The target is a thioesterase from Desulfarculaceae.

Target sequence: MYPLVRTAKVALAALGRPPLKLGDTSRISLRVWPGDLDLYLHMNNGRYLSLMDLGRLDFIIRVGLLPFMRRQRWRPLLAAATTRFWRSLKPFQRFAMETKVVWWDEKWIYLEQEMLHDGHLAAQGMMKMVIKSPKGTVDPPSAARALGAHPVPAPAPPRGLADWIHWEQALKNGSNPPPTRERT

Starting binder sequence: DFENLFKRLDKLDDSDSPDSVILDVAYLIYDLIEDNNYDPYSIVDYFRKDDGYYELSYEFEDLEELL

Predicted structure:
Amino acid sequence: MYPLVRTAKVALAALGRPPLKLGDTSRISLRVWPGDLDLYLHMNNGRYLSLMDLGRLDFIIRVGLLPFMRRQRWRPLLAAATTRFWRSLKPFQRFAMETKVVWWDEKWIYLEQEMLHDGHLAAQGMMKMVIKSPKGTVDPPSAARALGAHPVPAPAPPRGLADWIHWEQALKNGSNPPPTRERT
Amino acid sequence: DFENLFKRLDKLDDSDSPDSVILDVAYLIYDLIEDNNYDPYSIVDYFRKDDGYYELSYEFEDLEELL
Repeated sequence: MYPLVRTAKVALAALGRPPLKLGDTSRISLRVWPGDLDLYLHMNNGRYLSLMDLGRLDFIIRVGLLPFMRRQRWRPLLAAATTRFWRSLKPFQRFAMETKVVWWDEKWIYLEQEMLHDGHLAAQGMMKMVIKSPKGTVDPPSAARALGAHPVPAPAPPRGLADWIHWEQALKNGSNPPPTRERT
Repeated sequence: DFENLFKRLDKLDDSDSPDSVILDVAYLIYDLIEDNNYDPYSIVDYFRKDDGYYELSYEFEDLEELL
């Protein structure tokens, strides 16, 4: 029941709101309900990730991607995520969910998502996404062209994201991270 | 159409993964609004009359400020 009610609300609201460009930030408002809480009356940590799905849904609808996903059977998949918890969200608190694409390459799309209560950061995360279809992976430049956008990626990923990408490569290469050199 | 929405939502809540349910709900809402020209306020009013979805009615109070 929970994901259906909120999903319907987010989708309905997104269709009535102004369209977004790929460089824009999506912002939605949500509330903490009793079903979101753990036994200690704080939001369940896994629920933060579930609610972040709703932020991405608003972005997907408002950039105009949803009809292409339906026709082409594109499925956005979350391949990796980081989440940092700064403040607990409490029962019935209203919070904002902000979602923006921060970078992409020939396969991966990276989104930053933030949850804010009274202007204070409650949680933040980086989401590594890929689009799949029956014909295989849909590259981000192709998705941007479908929207009529000309992608203008930064020359390099933002520094924090570049560090995360580097760390992920070290994980794939086993326990052999790059040498660290301290400066004096 | 709204009755079919609730029946479908009940079935999806029982059997599907969260990701597929999210997209199926989004596609249904998109179809009602964009392809069939349903009035968003009519959709909200329909949910308020259905005893099985009181949480949806409360969530939609904020939506009316956006519309």

All structures and effects described here are computed, not measured, and each outcome comes from comparing predicted interfaces.

The first round mutates the binder from V to L at position 25 and from A to G at position 26, and the result is a large predicted loss. In the starting design, both residues lie in helix 2, V25 against the target's T7 and A8, and A26 against its L66. The variant cannot be placed reliably on the target. Leucine may crowd a close fit, while glycine removes a methyl group and tends to weaken helices, so either could be responsible. The starting design remains the running best.

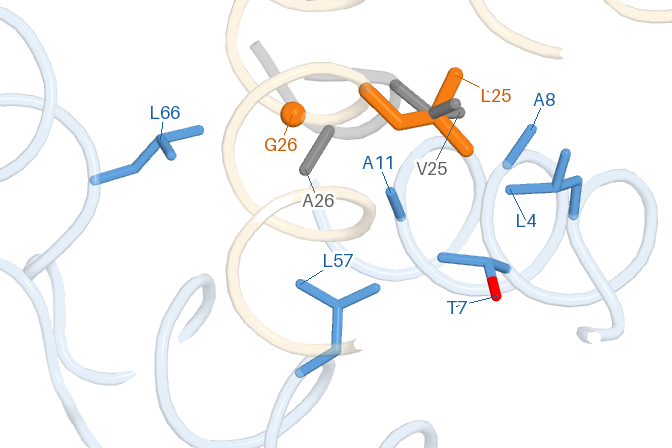
V to L at position 25 and A to G at position 26 near target T7, A8 and L66, with old side chains in gray, new ones in orange and target residues in blue. Each close-up shows one of several predicted models, with close polar atoms joined by dashes; the description keeps to bonds found in a majority of the models.

Round 2, D to G at position 13 with I to L at position 22, leaves the prediction essentially unchanged. The binder's D13, in helix 1, has no consistent partner, and glycine there only grazes the target's L4. In helix 2, leucine meets the same target residues as isoleucine: T7, D53 and L57. This site seems to accept either branching pattern, but neither mutation is kept.

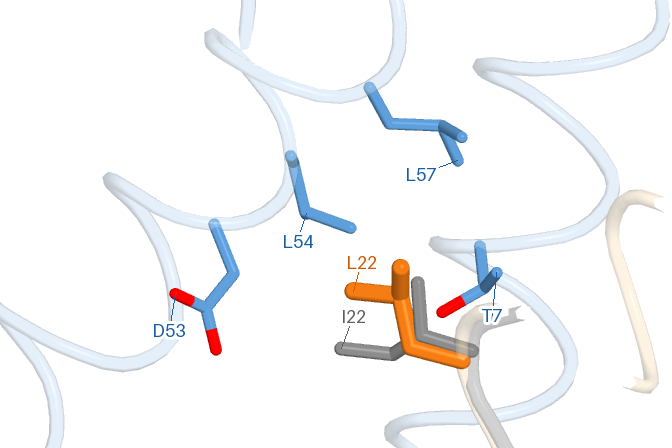
I to L at position 22, with target T7, D53, L54 and L57.

In round 3, I to V at position 29 and E to F at position 55 bring a predicted loss. The binder's I29 sits against A8, A11 and L12 of a target helix, whereas its E55, in a loop, makes no lasting contact. The variant's binding mode is uncertain. Valine may be too short to fill the nonpolar patch, though an exposed phenylalanine could also be a liability. The pair is discarded.

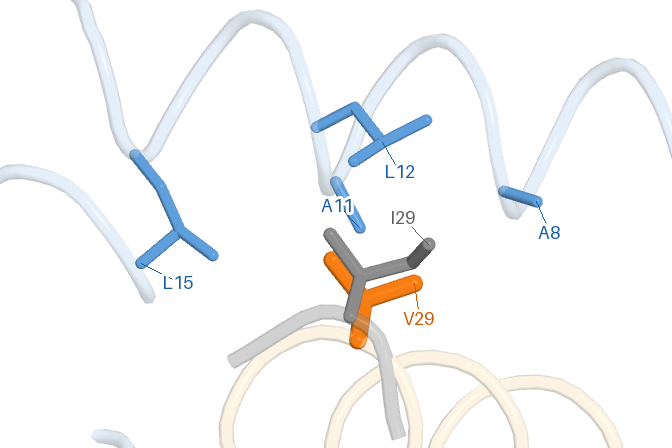
I to V at position 29, with target A8, A11, L12 and L15.

Round 4 combines D to E at position 31 with L to V at position 66 and yields a predicted gain. Binder residue 31 only brushes the target's R70, before and after. In helix 4, the binder's L66 rests on target R17, while the shorter valine rests on A13. Contact with target K9 also passes from the binder's F60 to its L63. Helix 4 may be settling differently, although the contacts do not show which mutation helps. Both enter the running best.

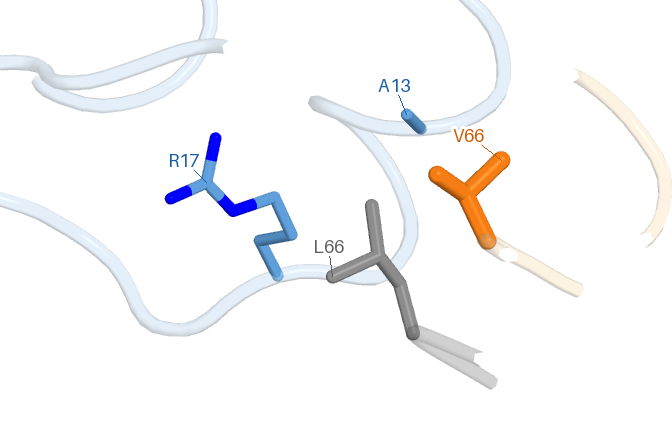
L to V at binder position 66, with target A13 and R17.

Y to N at position 27 and D to K at position 35, in round 5, cause a large predicted loss. In the running best, Y27 lies against the target's L66 and R70, and D35 forms a salt bridge with that same arginine. No dependable complex emerges for the variant. Asparagine gives up the broad aromatic surface, and lysine puts a positive charge beside a positive partner. Both are plausible causes, and both are dropped.

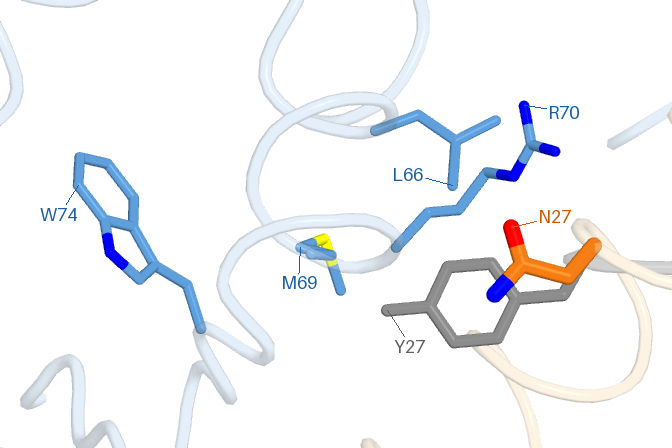
Y to N at position 27, with target L66, M69, R70 and W74.

Round 6 tries Y to F at position 27 and Y to D at position 53, with no appreciable predicted change. Phenylalanine keeps the contacts with target L66 and R70 and adds M69, suggesting that the tyrosine hydroxyl is dispensable. Binder position 53, in a loop, has no stable partner in either design here. The binder's L23 also reaches target R75, and its V25 reaches L4, yet these additions bring no net benefit. The running best stands.

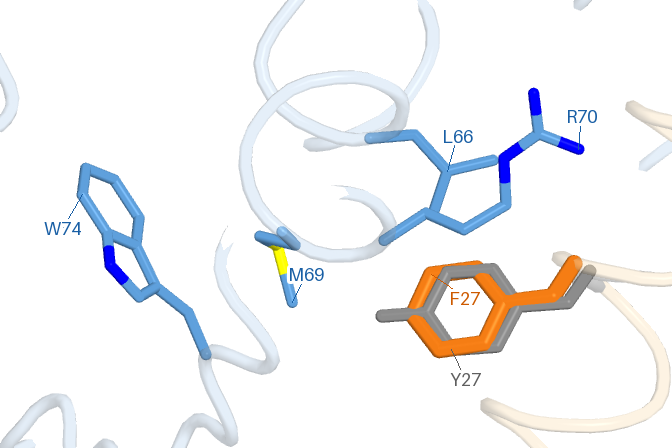
Y to F at position 27, with target L66, M69, R70 and W74.

In round 7, Y to R at position 30 and F to L at position 47 produce a large predicted loss. The binder's Y30 lies among target L15, L66, P67 and R70, and its F47, in helix 3, covers V5 and A8. The variant's position on the target is unresolved. Arginine would bring charge into a mostly nonpolar site next to another arginine, and leucine would cover less surface than phenylalanine. Their effects cannot be separated, and neither is retained.

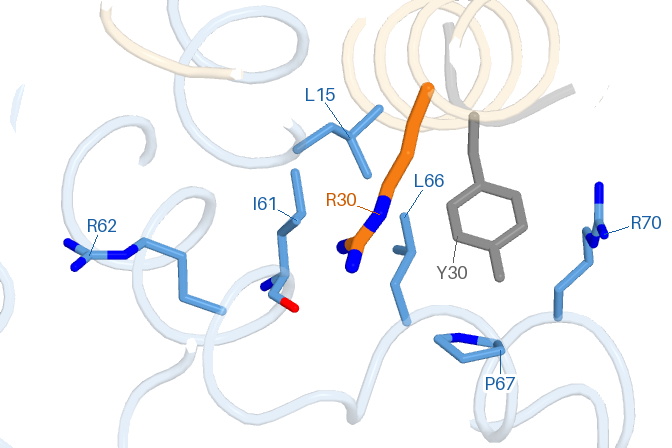
Y to R at position 30, with the variant overlaid on the earlier design's pose, near target L15, L66, P67 and R70.

Round 8 makes D to N at position 35 and E to D at position 55, for a predicted loss. Asparagine is about the size of aspartate but lacks the charge for a salt bridge with target R70. The binder's E55 has only a glancing contact with target W33, so the missing charge seems the likelier cause. With no trustworthy structure of the variant, that remains an inference. The running best is unchanged.

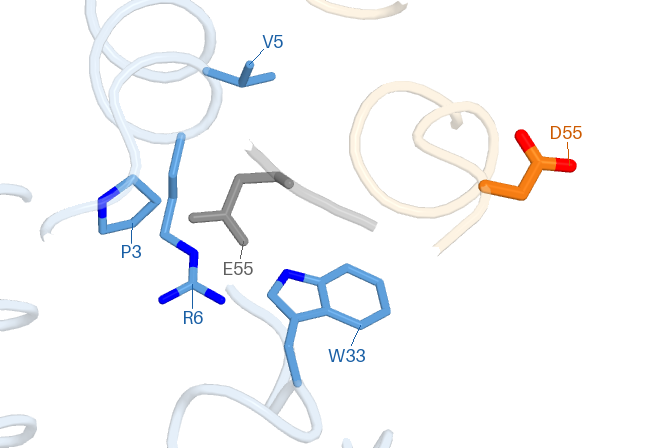
E to D at position 55, with the variant overlaid on the earlier design's pose, near target P3, V5, R6 and W33.

I to Q at position 22 and D to S at position 35, in round 9, also give a predicted loss, with no well-defined complex. Glutamine puts a polar amide where isoleucine lies against the target's T7 and D53, and serine cannot pair ionically with R70. Every variant so far that lacks an acid at binder position 35 has fared worse, though always with a second mutation present. This pair is set aside too.

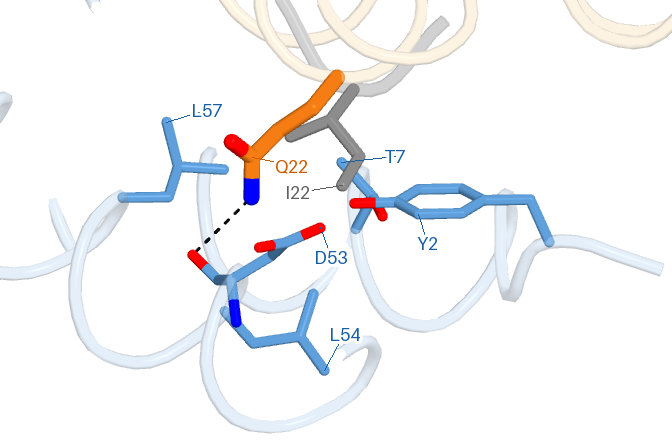
I to Q at position 22, with target Y2, T7, D53 and L57.

Round 10 pairs D to Q at position 19 with F to Y at position 47, and the predicted loss is large. The binder's D19 sits near the target's D53, so removing its charge might be expected to ease repulsion. Tyrosine, however, adds a hydroxyl to the ring that covers target V5 and A8, and burying it could be costly. The variant has no reliable placement against which to check either idea, and it is not carried forward.

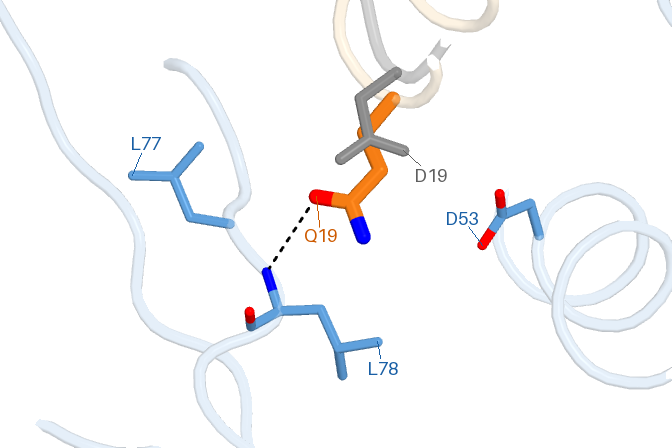
D to Q at position 19, with target D53, L77 and L78.

In round 11, I to A at position 33 and E to D at position 65 lead to a large predicted loss. The binder's I33 presses on target L12 and L15, while its E65 is only marginally in contact with R94. How the variant would dock is unclear. Alanine probably leaves a gap beside the leucines, though aspartate is also less favorable in a helix than glutamate. Both mutations are rejected.

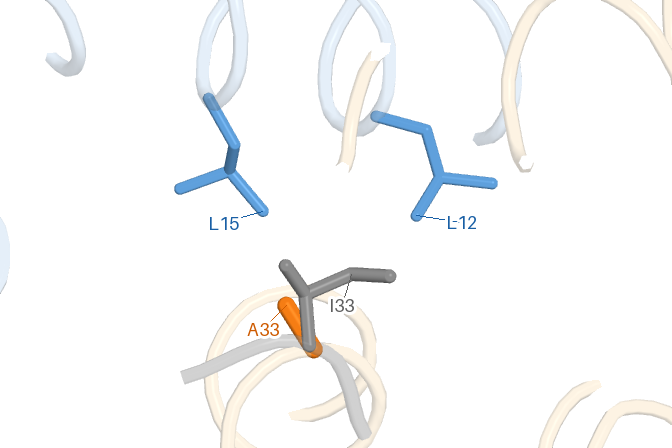
I to A at position 33, with target L12 and L15.

Round 12, I to M at position 22 with D to E at position 35, is neutral in the prediction. Methionine retains the contacts with target T7 and D53 and extends to Y2 and L57. Glutamate preserves the salt bridge with R70, although the binder's Y30 loses touch with that arginine. The result fits a preference for a nonpolar side chain at position 22 and a negative charge at position 35, with some freedom in length. The running best stays.

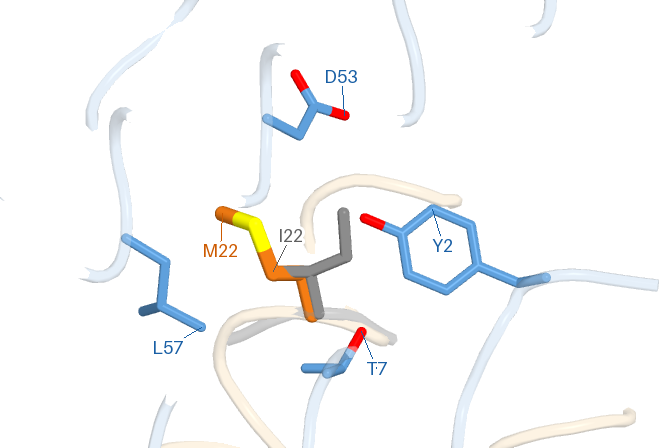
I to M at position 22, with target Y2, T7, D53 and L57.

Y to L at position 58 and E to I at position 65 make little predicted difference in round 13. Leucine lies against the target's W33 as tyrosine does, so an aromatic ring appears unnecessary at this spot in helix 4. Isoleucine gives up the faint contact with target R94 at no evident cost. Neither mutation is adopted.

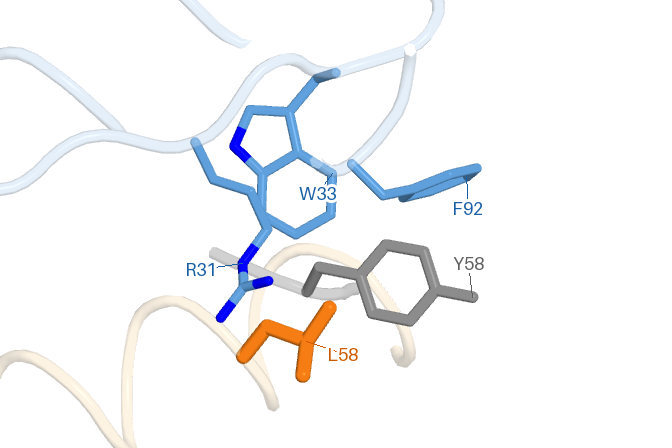
Y to L at position 58, with target R31, W33 and F92.

Round 14 returns to Y to F at position 27, now with Y to K at position 54, and gives a predicted gain. Phenylalanine again adds target M69 to L66 and R70, while loop position 54 has no regular partner with either residue. The target's R75 now forms a hydrogen bond with the backbone of binder S20, packs against L23 and makes a salt bridge with D24. The binder's L9 loses contact with target L4. Because F27 was also present in the neutral round 6, it cannot simply take the credit; K54 may act indirectly, or the two may work together. Both join the running best.

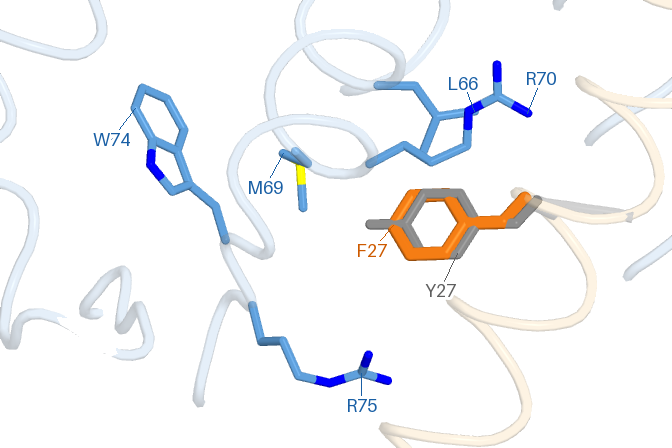
Y to F at position 27, with target L66, M69, R70, W74 and R75.

Round 15 makes a single mutation, E to Y at position 59, and it delivers a predicted gain. In the running best, this helix 4 glutamate lies against target V5, R6 and W33 and forms a salt bridge with R6. Tyrosine keeps the same neighbors without the salt bridge. Its ring plausibly suits the valine, the tryptophan and the arginine's long side chain better than a carboxylate does. The binder's E61 also gains a salt bridge with target R31 and contact with W33, while its L63 leaves K9. Y59 is kept.

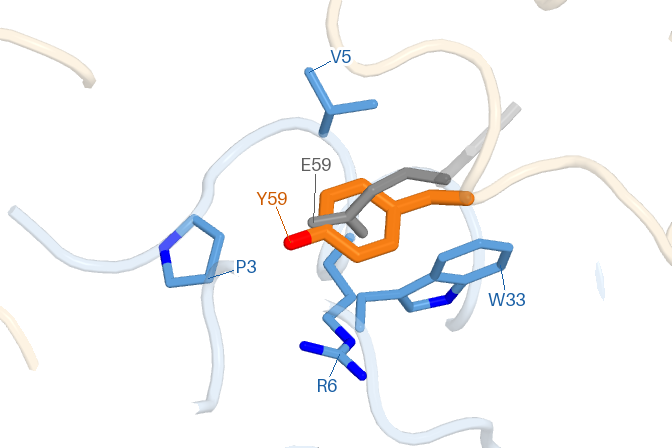
E to Y at position 59, with target P3, V5, R6 and W33.

In round 16, P to I at position 40 and L to E at position 56 bring a predicted gain. The helix 3 proline scarcely reaches target L12, whereas isoleucine rests against it. In the loop, glutamate keeps leucine's contact with target V5. The binder's F60 now meets L12 as well, and its L67 meets A13 and G16, while its V66 leaves A13 and R17. Fuller burial of L12 is a reasonable explanation, but neither mutation is tested alone. Both are carried forward.

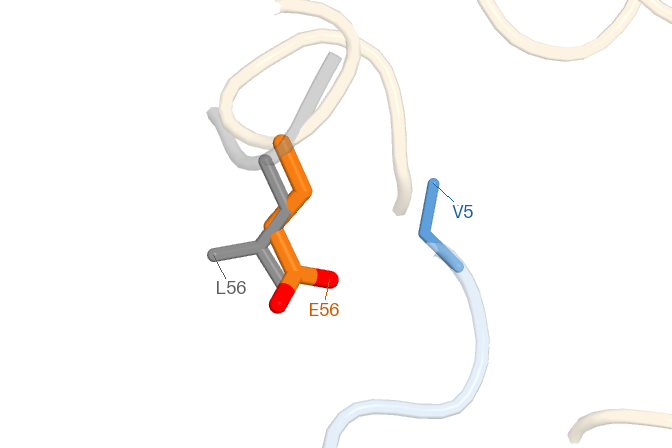
L to E at position 56, with target V5.

The design from round 16 is the best overall, with a large predicted gain over the start and a confidently modelled interface. It carries F27, E31, I40, K54, E56, Y59 and V66.

Final binder sequence: DFENLFKRLDKLDDSDSPDSVILDVAFLIYELIEDNNYDIYSIVDYFRKDDGYKEESYYFEDLEEVL

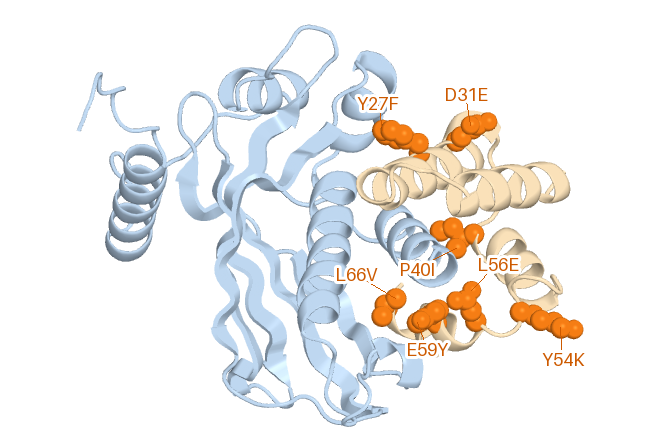
The whole final complex, with the target in pale blue, the binder in pale orange and the side chains that differ from the start as orange spheres.

The predictions favor a binder that covers the target's helical face from V5 to L15, and the neighboring L66 and M69, with closely fitted nonpolar side chains. Binder helix 2 carries much of this interface, with V25 and A26 as small residues, I29 and I33 as larger aliphatic ones, and aromatic rings at positions 27 and 30. Position 22 accepts isoleucine, leucine or methionine. From helix 3, F47 covers target V5 and A8, while I40 and I43 meet L12. In helix 4, tyrosine is favored over glutamate at position 59, beside target V5, R6 and W33.

Around this core, the modelled interface pairs acids with the target's basic residues: binder D35 or E35 with R70, D24 with R75, E61 with R31 and R94, and D62 with K9 and R94. The predictions argue against removing the negative charge at position 35, shrinking residue 29 or 33, placing polar side chains such as glutamine, asparagine or arginine at positions 22, 27 or 30, and altering V25, A26 or F47. These cautions all come from paired mutations, so they are less certain for any single position.